The target is the exodeoxyribonuclease 7 small subunit from Psychromonas ingrahamii.

Target sequence: MALKKPENMHYEEAIDELENIVNHLEVGDLALEDALKQFERGIALARSNNQKLQKAQQQVNILMQQDAQAPLQEFNDE

Starting antibody Fv, with heavy (HC) and light (LC) chains each numbered sequentially: VH: EVTLKESGPALVKPTQTLTLTCTFSGFSLSTYGVKVGWIRQPPGKALEWLANIHDSGYKSYNPSLKNRLTISKDTSKNQVVLTMTNMDPVDTATYYCARWSGTIIDVWGQGTMVTVSS VL: DIQMTQSPSSLSASVGDRVTITCLASEDIDFNLAWYQQKPGKAPKLLIYAARALASGVPSRFSGSGSGTDYTLTISSLQPEDFATYYCQQAQYSALTFGGGTKVEIK

Computed backbone of the complex, before any changes:
């Protein structure tokens, strides 16, 4: 079974894998190639999760516009 | 000190629904990144994961048992509840509550033995 | 599902022996492997995570190694309290699967 693409994962699934990746990197003693592979995967997961948060913010903005009084409000997603 | 304790019936008849409660202390399910869930072990056999629930309320289930399982939480009571429908004698096992860090189980409860028989 | 094959299923050893237990995954799990110790009548206890990292309070005689599909738990000098059943677990996905276990018995 191949790894899921980050865009096909739920936000929480990606957080779980990111936690595992951080643990692997903190343990140390990985060969350079393995460390880079872990880091690259982590970056992809983080970018995909940021996109999921941005989409959720957009949805909130839409709902607030439908509430008749809602200007375009932004959630801080940092 | 982190602890988890399972409670529920020791004996269930076939076709009945099992409800197990995990009461934990030393941490809160409102803490970011915390997951609590259930693993079972039939006598003399391997461990089998059942379900877990994230602090966010996101739920994950063993795909082979998904149609029979429901997991829920009550954060104010520090409780997680598992319901498993249509119990069968093959479901006889020790049921453990546990805490996850990522996909790793870092704290286990003591377990509760559930026997399914007529 | 990722299948985990543990070997041996049981072994007999003496105090002071070096013990090696292996775990084979059906596909690459990229160091996402945990080892648990379980004594009779007790819940399992985490020994090793990330294939080689010792959990808090675990003696240094325990070590983990491996990569890809092949992983090993080693006990460098077996102690009386180490007679237990050991399980590996893939941690690649939330749908966790465990090996069948290895029972370590006193000779």
């Amino acid at each position: 079974m191949a790894l899921k693409k980050p865009e096909n994962m739920h936000y929480e699934e990606a957080i779980d894998e990111l936690e595992n990746i951080v643990n692997h990197l903190e343990v140390g003693d990985l060969a350079l190639e393995d460390a880079l592979k872990q880091f690259e995967r982590g970056i992809a997961l983080a970018r995909s999760n940021n996109q999921k948060l941005q989409k959720a913010q957009q949805q909130v903005n839409i709902l607030m516009q439908q509430d008749a009084q809602a200007p375009l409000q932004e959630f801080n997603d940092e | 000190e982190v602890t988890l304790k399972e409670s529920g019936p020791a004996l269930v008849k076939p076709t009945q629904t099992l409800t197990l409660t995990c009461t934990f202390s030393g941490f809160s399910l409102s803490t970011y990144g915390v997951k609590v869930g259930w693993i079972r072990q039939p006598p003399g056999k391997a461990l089998e994961w059942l379900a877990n629930i994230h602090d966010s309320g996101y739920k994950s289930y063993n795909p082979s048992l998904k149609n029979r399982l429901t997991i829920s939480k009550d954060t104010s009571k520090n409780q997680v509840v598992l319901t498993m429908t249509n119990m069968d004698p093959v479901d006889t096992a020790t049921y453990y509550c546990a805490r996850w860090s990522g996909t790793i189980i870092d704290v286990w409860g003591q377990g509760t033995m559930v026997t399914v028989s007529s | 599902d990722i299948q985990m094959t543990q070997s041996p299923s049981s072994l007999s050893a003496s105090v002071g022996d070096r013990v090696t237990i292996t775990c084979l995954a059906s596909e690459d799990i990229d160091f996402n492997l945990a080892w648990y110790q379980q004594k009779p009548g007790k819940a399992p206890k985490l020994l090793i995570y990330a294939a080689r990292a010792l959990a808090s309070g675990v003696p240094s005689r325990f070590s983990g190694s491996g990569s890809g599909t092949d992983y090993t738990l080693t006990i460098s000098s077996l102690q009386p309290e180490d007679f237990a059943t050991y399980y590996c677990q893939q941690a690649q996905y939330s749908a966790l699967t465990f090996g069948g276990g290895t029972k370590v018995e006193i000779k």

All structures and binding effects described here are computed, not measured.

## Trial 1

Problem: HC Gly102 hydrogen-bonds through its backbone to target Glu19, while LC Phe31 and Gln92 rest against target Asp34 and Leu3. What do HC Gly102Ala, LC Phe31Tyr and LC Gln92Leu do?

Solution: The variant ranks better and becomes the working design. HC Ala102 contacts target Asp16, LC Leu92 keeps target Leu3, and LC Tyr31 meets target Leu30 while hydrogen-bonding to Asp34. A hydroxyl plausibly suits that carboxylate better than a bare ring, though no substitution is isolated.

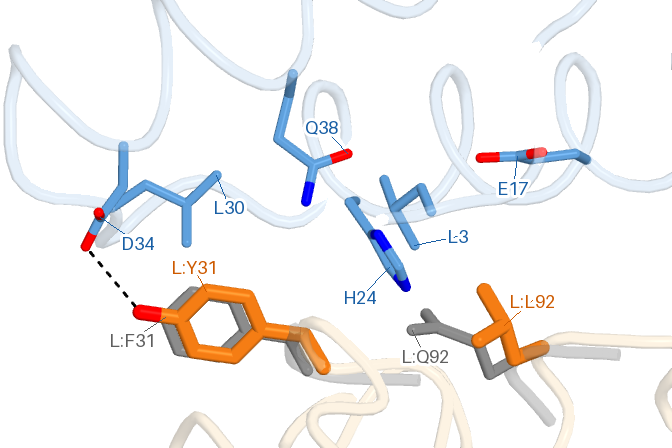
LC Phe31Tyr and Gln92Leu near target Leu3, Leu30 and Asp34, with old side chains gray, new ones orange and target residues blue. These views use one predicted model apiece and draw its polar contacts as dashes; only those that persist from model to model count as bonds in the text.

## Trial 2

Problem: HC His54 touches target Glu12, HC Ala102 target Asp16, and LC Leu92 target Leu3. How do HC His54Tyr, HC Ala102Gly and LC Leu92Arg fare?

Solution: Predicted binding is about unchanged, so none is kept. HC Tyr54 adds a hydrogen bond to target Asp16, HC Gly102 nearly loses that residue, and LC Arg92 retains target Leu3. Gains and losses may cancel.

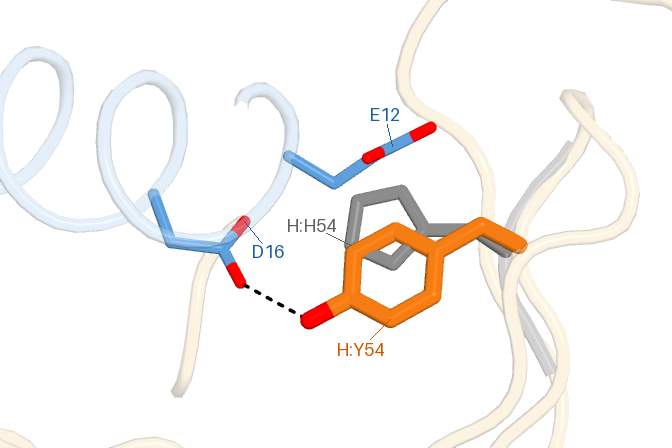
HC His54Tyr beside target Glu12 and Asp16.

## Trial 3

Problem: HC Lys35 forms a salt bridge with target Asp16, and LC Tyr49 lies against target Asn23. Target Asn20 grazes HC Ile104 and hydrogen-bonds to the LC Ala91 backbone. What follows from HC Lys35Asn and Ile104Tyr with LC Tyr49Asn and Ala91Thr?

Solution: They are predicted to weaken binding and are dropped. LC Asn49 hydrogen-bonds to target Asn23 and the target Asn20 contacts persist, but the salt bridge to Asp16 disappears, a likely cost.

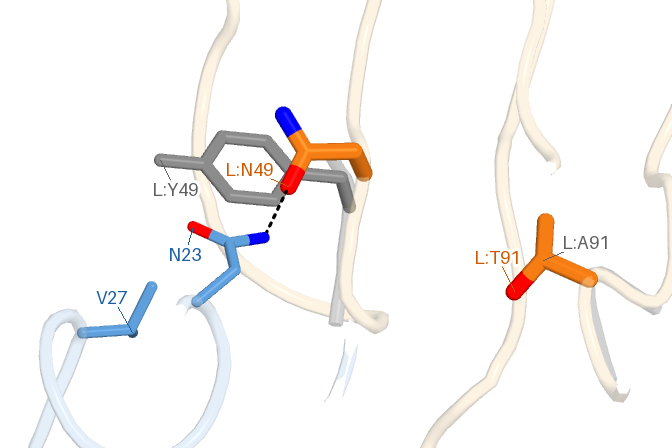
LC Tyr49Asn and Ala91Thr with target Asn23 and Val27.

## Trial 4

Problem: LC Tyr31 holds target Leu30 and Asp34, and LC Leu92 target Leu3; LC Glu27 and Ser94 skim target Met1 and Glu13. What about LC Glu27Leu, Tyr31His, Leu92Trp and Ser94Arg?

Solution: This is a poorer predicted binder, and the working design stays. The complex cannot be modelled reliably, so contacts offer no explanation.

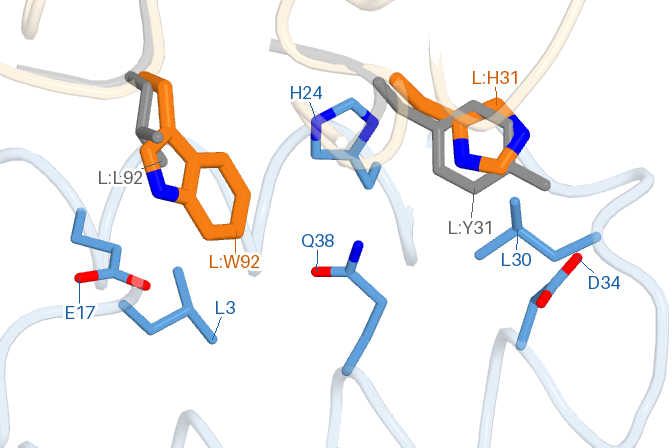
LC Tyr31His and Leu92Trp with target Leu3, Leu30 and Asp34.

## Trial 5

Problem: HC Ser56 hydrogen-bonds to target Glu12. HC Tyr32 brushes target Tyr11 and Ile15, and LC Ser94 target Glu13. Where do HC Tyr32Trp, HC Ser56Lys and LC Ser94Tyr lead?

Solution: The variant ranks far worse and is discarded. All three side chains grow, so crowding is conceivable, but no dependable structure shows the cause.

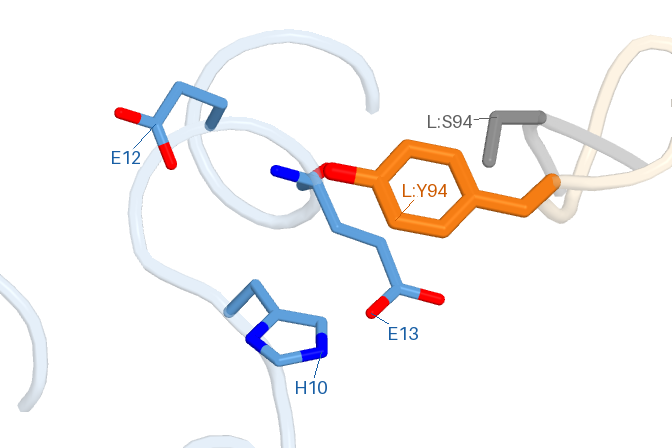
LC Ser94Tyr near target His10, Glu12 and Glu13.

## Trial 6

Problem: HC Lys35, HC Thr103 and LC Tyr31 make polar contacts with target Asp16, Asn20 and Asp34, respectively; LC Ala50 touches target His24. What happens with HC Lys35Arg and Thr103Gln plus LC Tyr31Arg and Ala50Ser?

Solution: The design is predicted to bind far worse and is set aside. Its placement is too uncertain to interpret, though disturbing several polar contacts together could be costly.

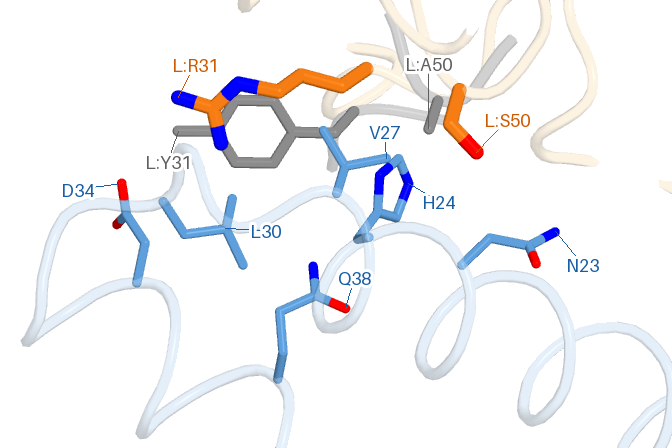
LC Tyr31Arg and Ala50Ser near target His24, Leu30 and Asp34.

## Trial 7

Problem: HC His54 leans on target Glu12, and LC Asp30 hydrogen-bonds to target Gln38. How does HC His54Tyr do alongside LC Asp30Ser?

Solution: The pair is predicted to stabilize the complex and joins the working design. HC Tyr54 spans target Glu12 and Asp16, hydrogen-bonding to the latter. LC Ser30 bonds to target Gln38 through both side chain and backbone. Either added bond may help.

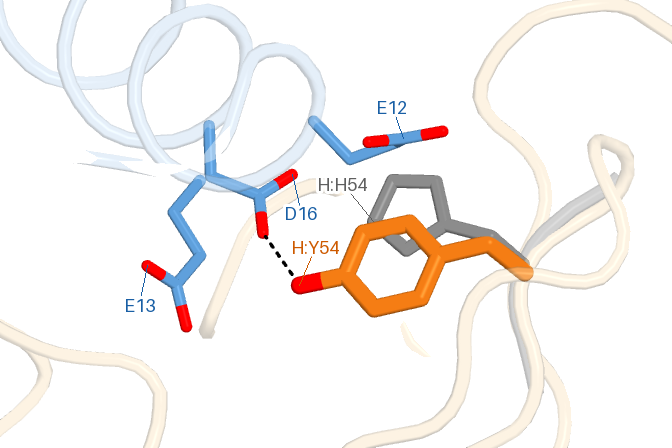
HC His54Tyr with target Glu12, Glu13 and Asp16.

## Trial 8

Problem: HC Tyr32 grazes target Tyr11 and Ile15, HC Tyr54 spans target Glu12 and Asp16, and LC Ala53 meets target Val27. What comes of HC Tyr32Phe, HC Tyr54Asn and LC Ala53Ile?

Solution: The combination ranks worse and is dropped. HC Phe32 stays peripheral and LC Ile53 keeps target Val27. HC Asn54 hydrogen-bonds to target Glu12 but no longer reaches Asp16, which probably matters.

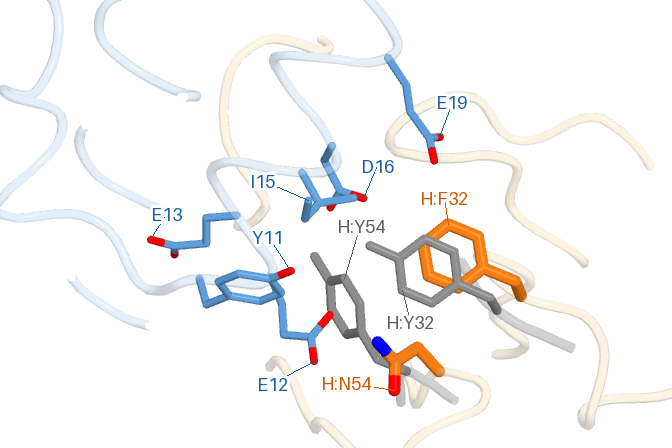
HC Tyr54Asn and Tyr32Phe near target Glu12, Ile15 and Asp16.

## Trial 9

Problem: HC Ser56 hydrogen-bonds to target Glu12, HC Ile104 skims target Asn20, and LC Asp28 has no consistent partner. What do HC Ser56Tyr, HC Ile104Leu and LC Asp28Phe bring?

Solution: They are predicted to destabilize the complex and are not kept. HC Tyr56 preserves the bond and LC Phe28 finds target Met1, but HC Tyr54 and Tyr58 lose contacts. The added HC ring may displace its neighbours.

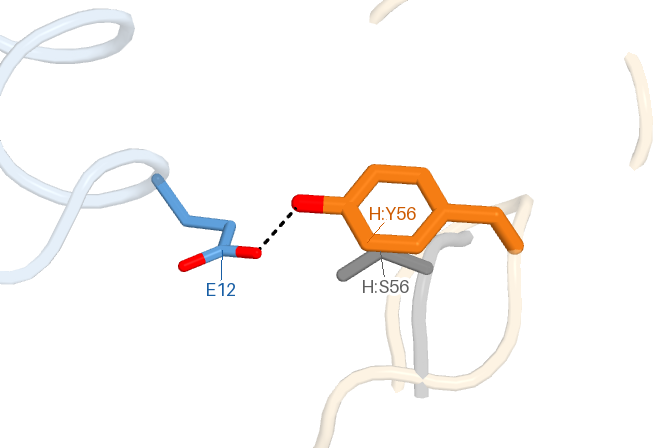
HC Ser56Tyr beside target Glu12.

## Trial 10

Problem: HC Tyr58 covers target His10, Glu12 and Glu13, hydrogen-bonding to the last. LC Asn32 bonds to target His24, and the LC Ala91 backbone to target Asn20. How do HC Tyr58Arg, LC Asn32His and LC Ala91Tyr compare?

Solution: The result is a poorer predicted binder and is discarded. HC Arg58 gains a salt bridge to target Glu12 but loses Glu13, while both new LC rings contact target Asn20 and His24. That loss, or crowding, may outweigh the charge pairing.

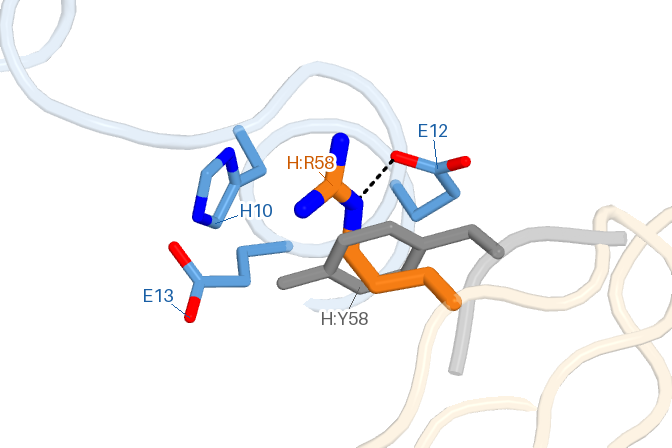
HC Tyr58Arg with target His10, Glu12 and Glu13.

## Trial 11

Problem: HC Tyr54 and Ala102 engage target Asp16, HC Ile104 brushes target Asn20, and HC Ser101 lacks a lasting contact. What about HC Tyr54Phe, Ser101Glu, Ala102Gly and Ile104Val?

Solution: The variant is predicted to bind worse, so the working design stands. HC Phe54 keeps its packing without the hydrogen bond, and HC Gly102 hardly reaches the target. A looser hold on target Asp16 is one plausible cause.

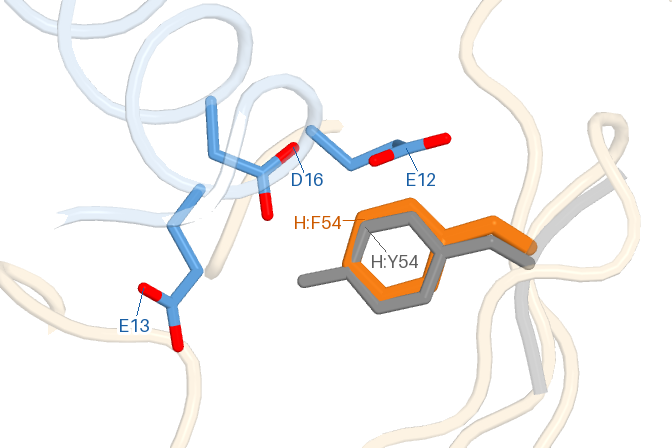
HC Tyr54Phe near target Glu12 and Asp16.

## Trial 12

Problem: HC Tyr32 skims target Tyr11 and Ile15, and LC Leu92 sits against target Leu3. Do HC Tyr32Leu and LC Leu92Phe matter?

Solution: The design ranks about the same, and neither is kept. HC Leu32 makes no lasting contact, while LC Phe92 still meets target Leu3, suggesting some latitude there.

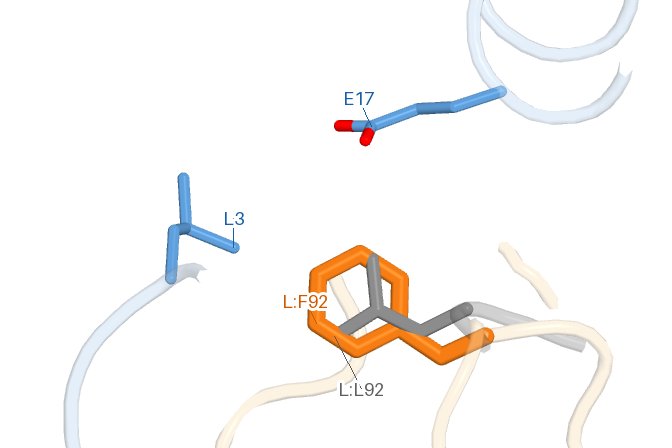
LC Leu92Phe near target Leu3 and Glu17.

## Trial 13

Problem: HC Tyr32 and Ile104 only graze the target, and HC Trp100 and Ser101 have no regular partner on it. What follows from HC Tyr32Leu, Trp100Phe, Ser101Lys and Ile104Thr?

Solution: They are predicted to strengthen binding and enter the working design. None touches the target consistently, so contacts do not explain this. Loop shape, or added positive charge near an acidic target, might contribute.

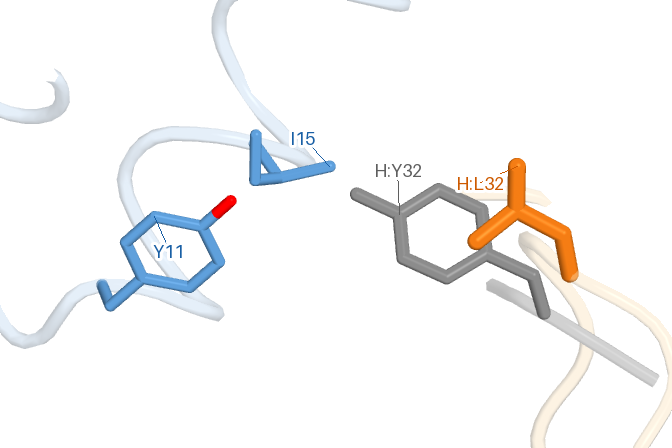
HC Tyr32Leu with target Tyr11 and Ile15.

## Trial 14

Problem: HC Tyr54, LC Ser30 and LC Asn32 hydrogen-bond to target Asp16, Gln38 and His24, respectively; LC Glu27 brushes target Met1. How does HC Tyr54His fare with LC Glu27Trp, Ser30Asn and Asn32His?

Solution: The set probably ranks worse and is left out. The new LC residues all contact the target, but HC His54 loses target Asp16, a possible cost.

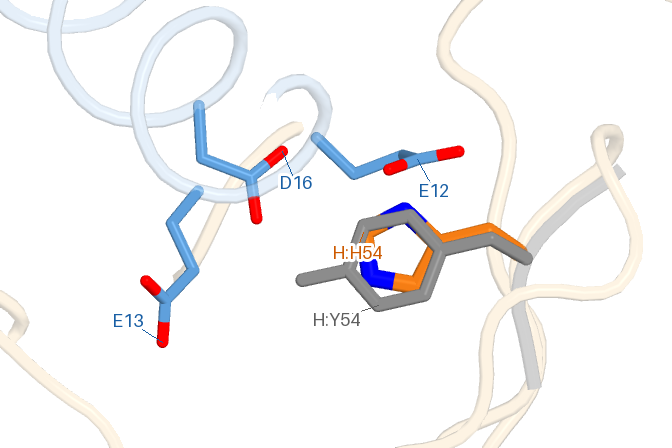
HC Tyr54His beside target Glu12 and Asp16.

## Trial 15

Problem: HC Gly33 grazes target Glu19, and LC Ser94 now hydrogen-bonds to target Glu13. LC Arg52 touches target Val27 and bonds to the target backbone at Gly28 and Asp29. What do HC Gly33Asn, LC Arg52Tyr and LC Ser94Arg do?

Solution: Predicted binding hardly moves, and none is adopted. HC Asn33 hydrogen-bonds to target Glu19, and LC Tyr52 covers target Val27, Asp29 and Leu30, perhaps offsetting the bonds lost at both LC positions.

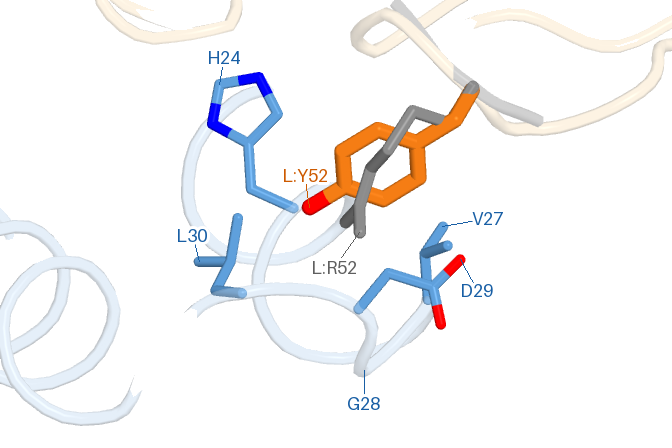
LC Arg52Tyr near target Val27, Gly28, Asp29 and Leu30.

## Trial 16

Problem: LC Ser30 and Ser94 hydrogen-bond to target Gln38 and Glu13. What is the effect of LC Ser30Thr and Ser94Glu?

Solution: The variant ranks about level with the working design, which stays. LC Thr30 scarcely reaches target Gln38, and LC Glu94 puts like charge beside target Glu13. Neither original bond appears essential.

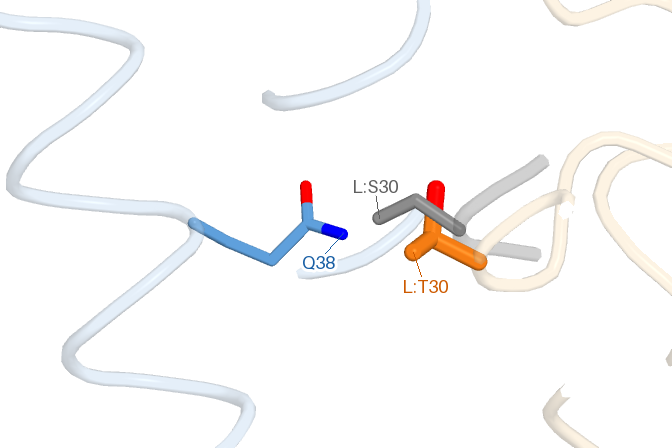
LC Ser30Thr beside target Gln38.

## Trial 17

Problem: HC Ser60, LC Ala95 and LC Leu96 make no persistent target contact. What happens with HC Ser60Ile, LC Ala95Pro and LC Leu96Tyr?

Solution: This is a better predicted binder, and all three are kept. Only HC Ile60 even grazes the target, at Glu13. Elsewhere, HC Lys35, LC Tyr49 and LC Tyr93 gain packing against target Asp16, Asn23 and Met1. The effect may be indirect, perhaps through proline stiffening its loop.

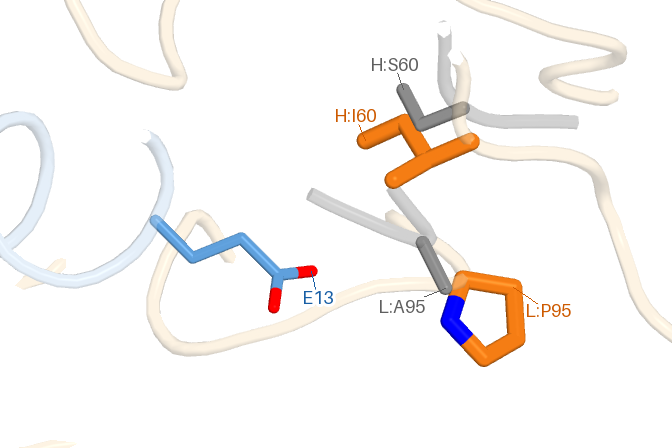
HC Ser60Ile and LC Ala95Pro with target Glu13.

## What the target wants

The best design combines trials 1, 7, 13 and 17. It ranks far better than the start, and its interface is predicted with moderate confidence.

Final design: VH: EVTLKESGPALVKPTQTLTLTCTFSGFSLSTLGVKVGWIRQPPGKALEWLANIYDSGYKIYNPSLKNRLTISKDTSKNQVVLTMTNMDPVDTATYYCARFKATTIDVWGQGTMVTVSS VL: DIQMTQSPSSLSASVGDRVTITCLASEDISYNLAWYQQKPGKAPKLLIYAARALASGVPSRFSGSGSGTDYTLTISSLQPEDFATYYCQQALYSPYTFGGGTKVEIK

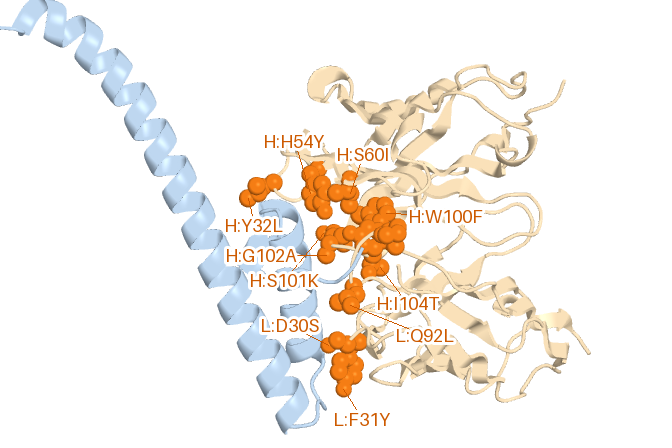
The final complex, with the target pale blue, the binder pale orange and side chains that differ from the start as orange spheres.

The predictions favor hydrogen-bond donors along the target's acidic helix: HC Lys35 and Tyr54 at target Asp16, supported by compact HC Ala102, with small HC Ser56 at target Glu12, HC Tyr58 at target Glu13 and HC Thr103 at target Asn20. They also favor LC Tyr31 across target His24, Leu30 and Asp34, polar LC Asn32 at target His24, and aromatic LC Tyr49 at target Asn23. LC Leu92 and Tyr93 offer nonpolar surface to the target's N-terminus, while LC positions 30 and 52 appear fairly tolerant.

Because substitutions always come in groups, these preferences are inferences. The predictions argue against replacing HC Lys35 or the tyrosines at HC 54, HC 58 and LC 31, and against enlarging HC Ser56 or LC Asn32. They favor preserving those contacts while varying the loop residues around them.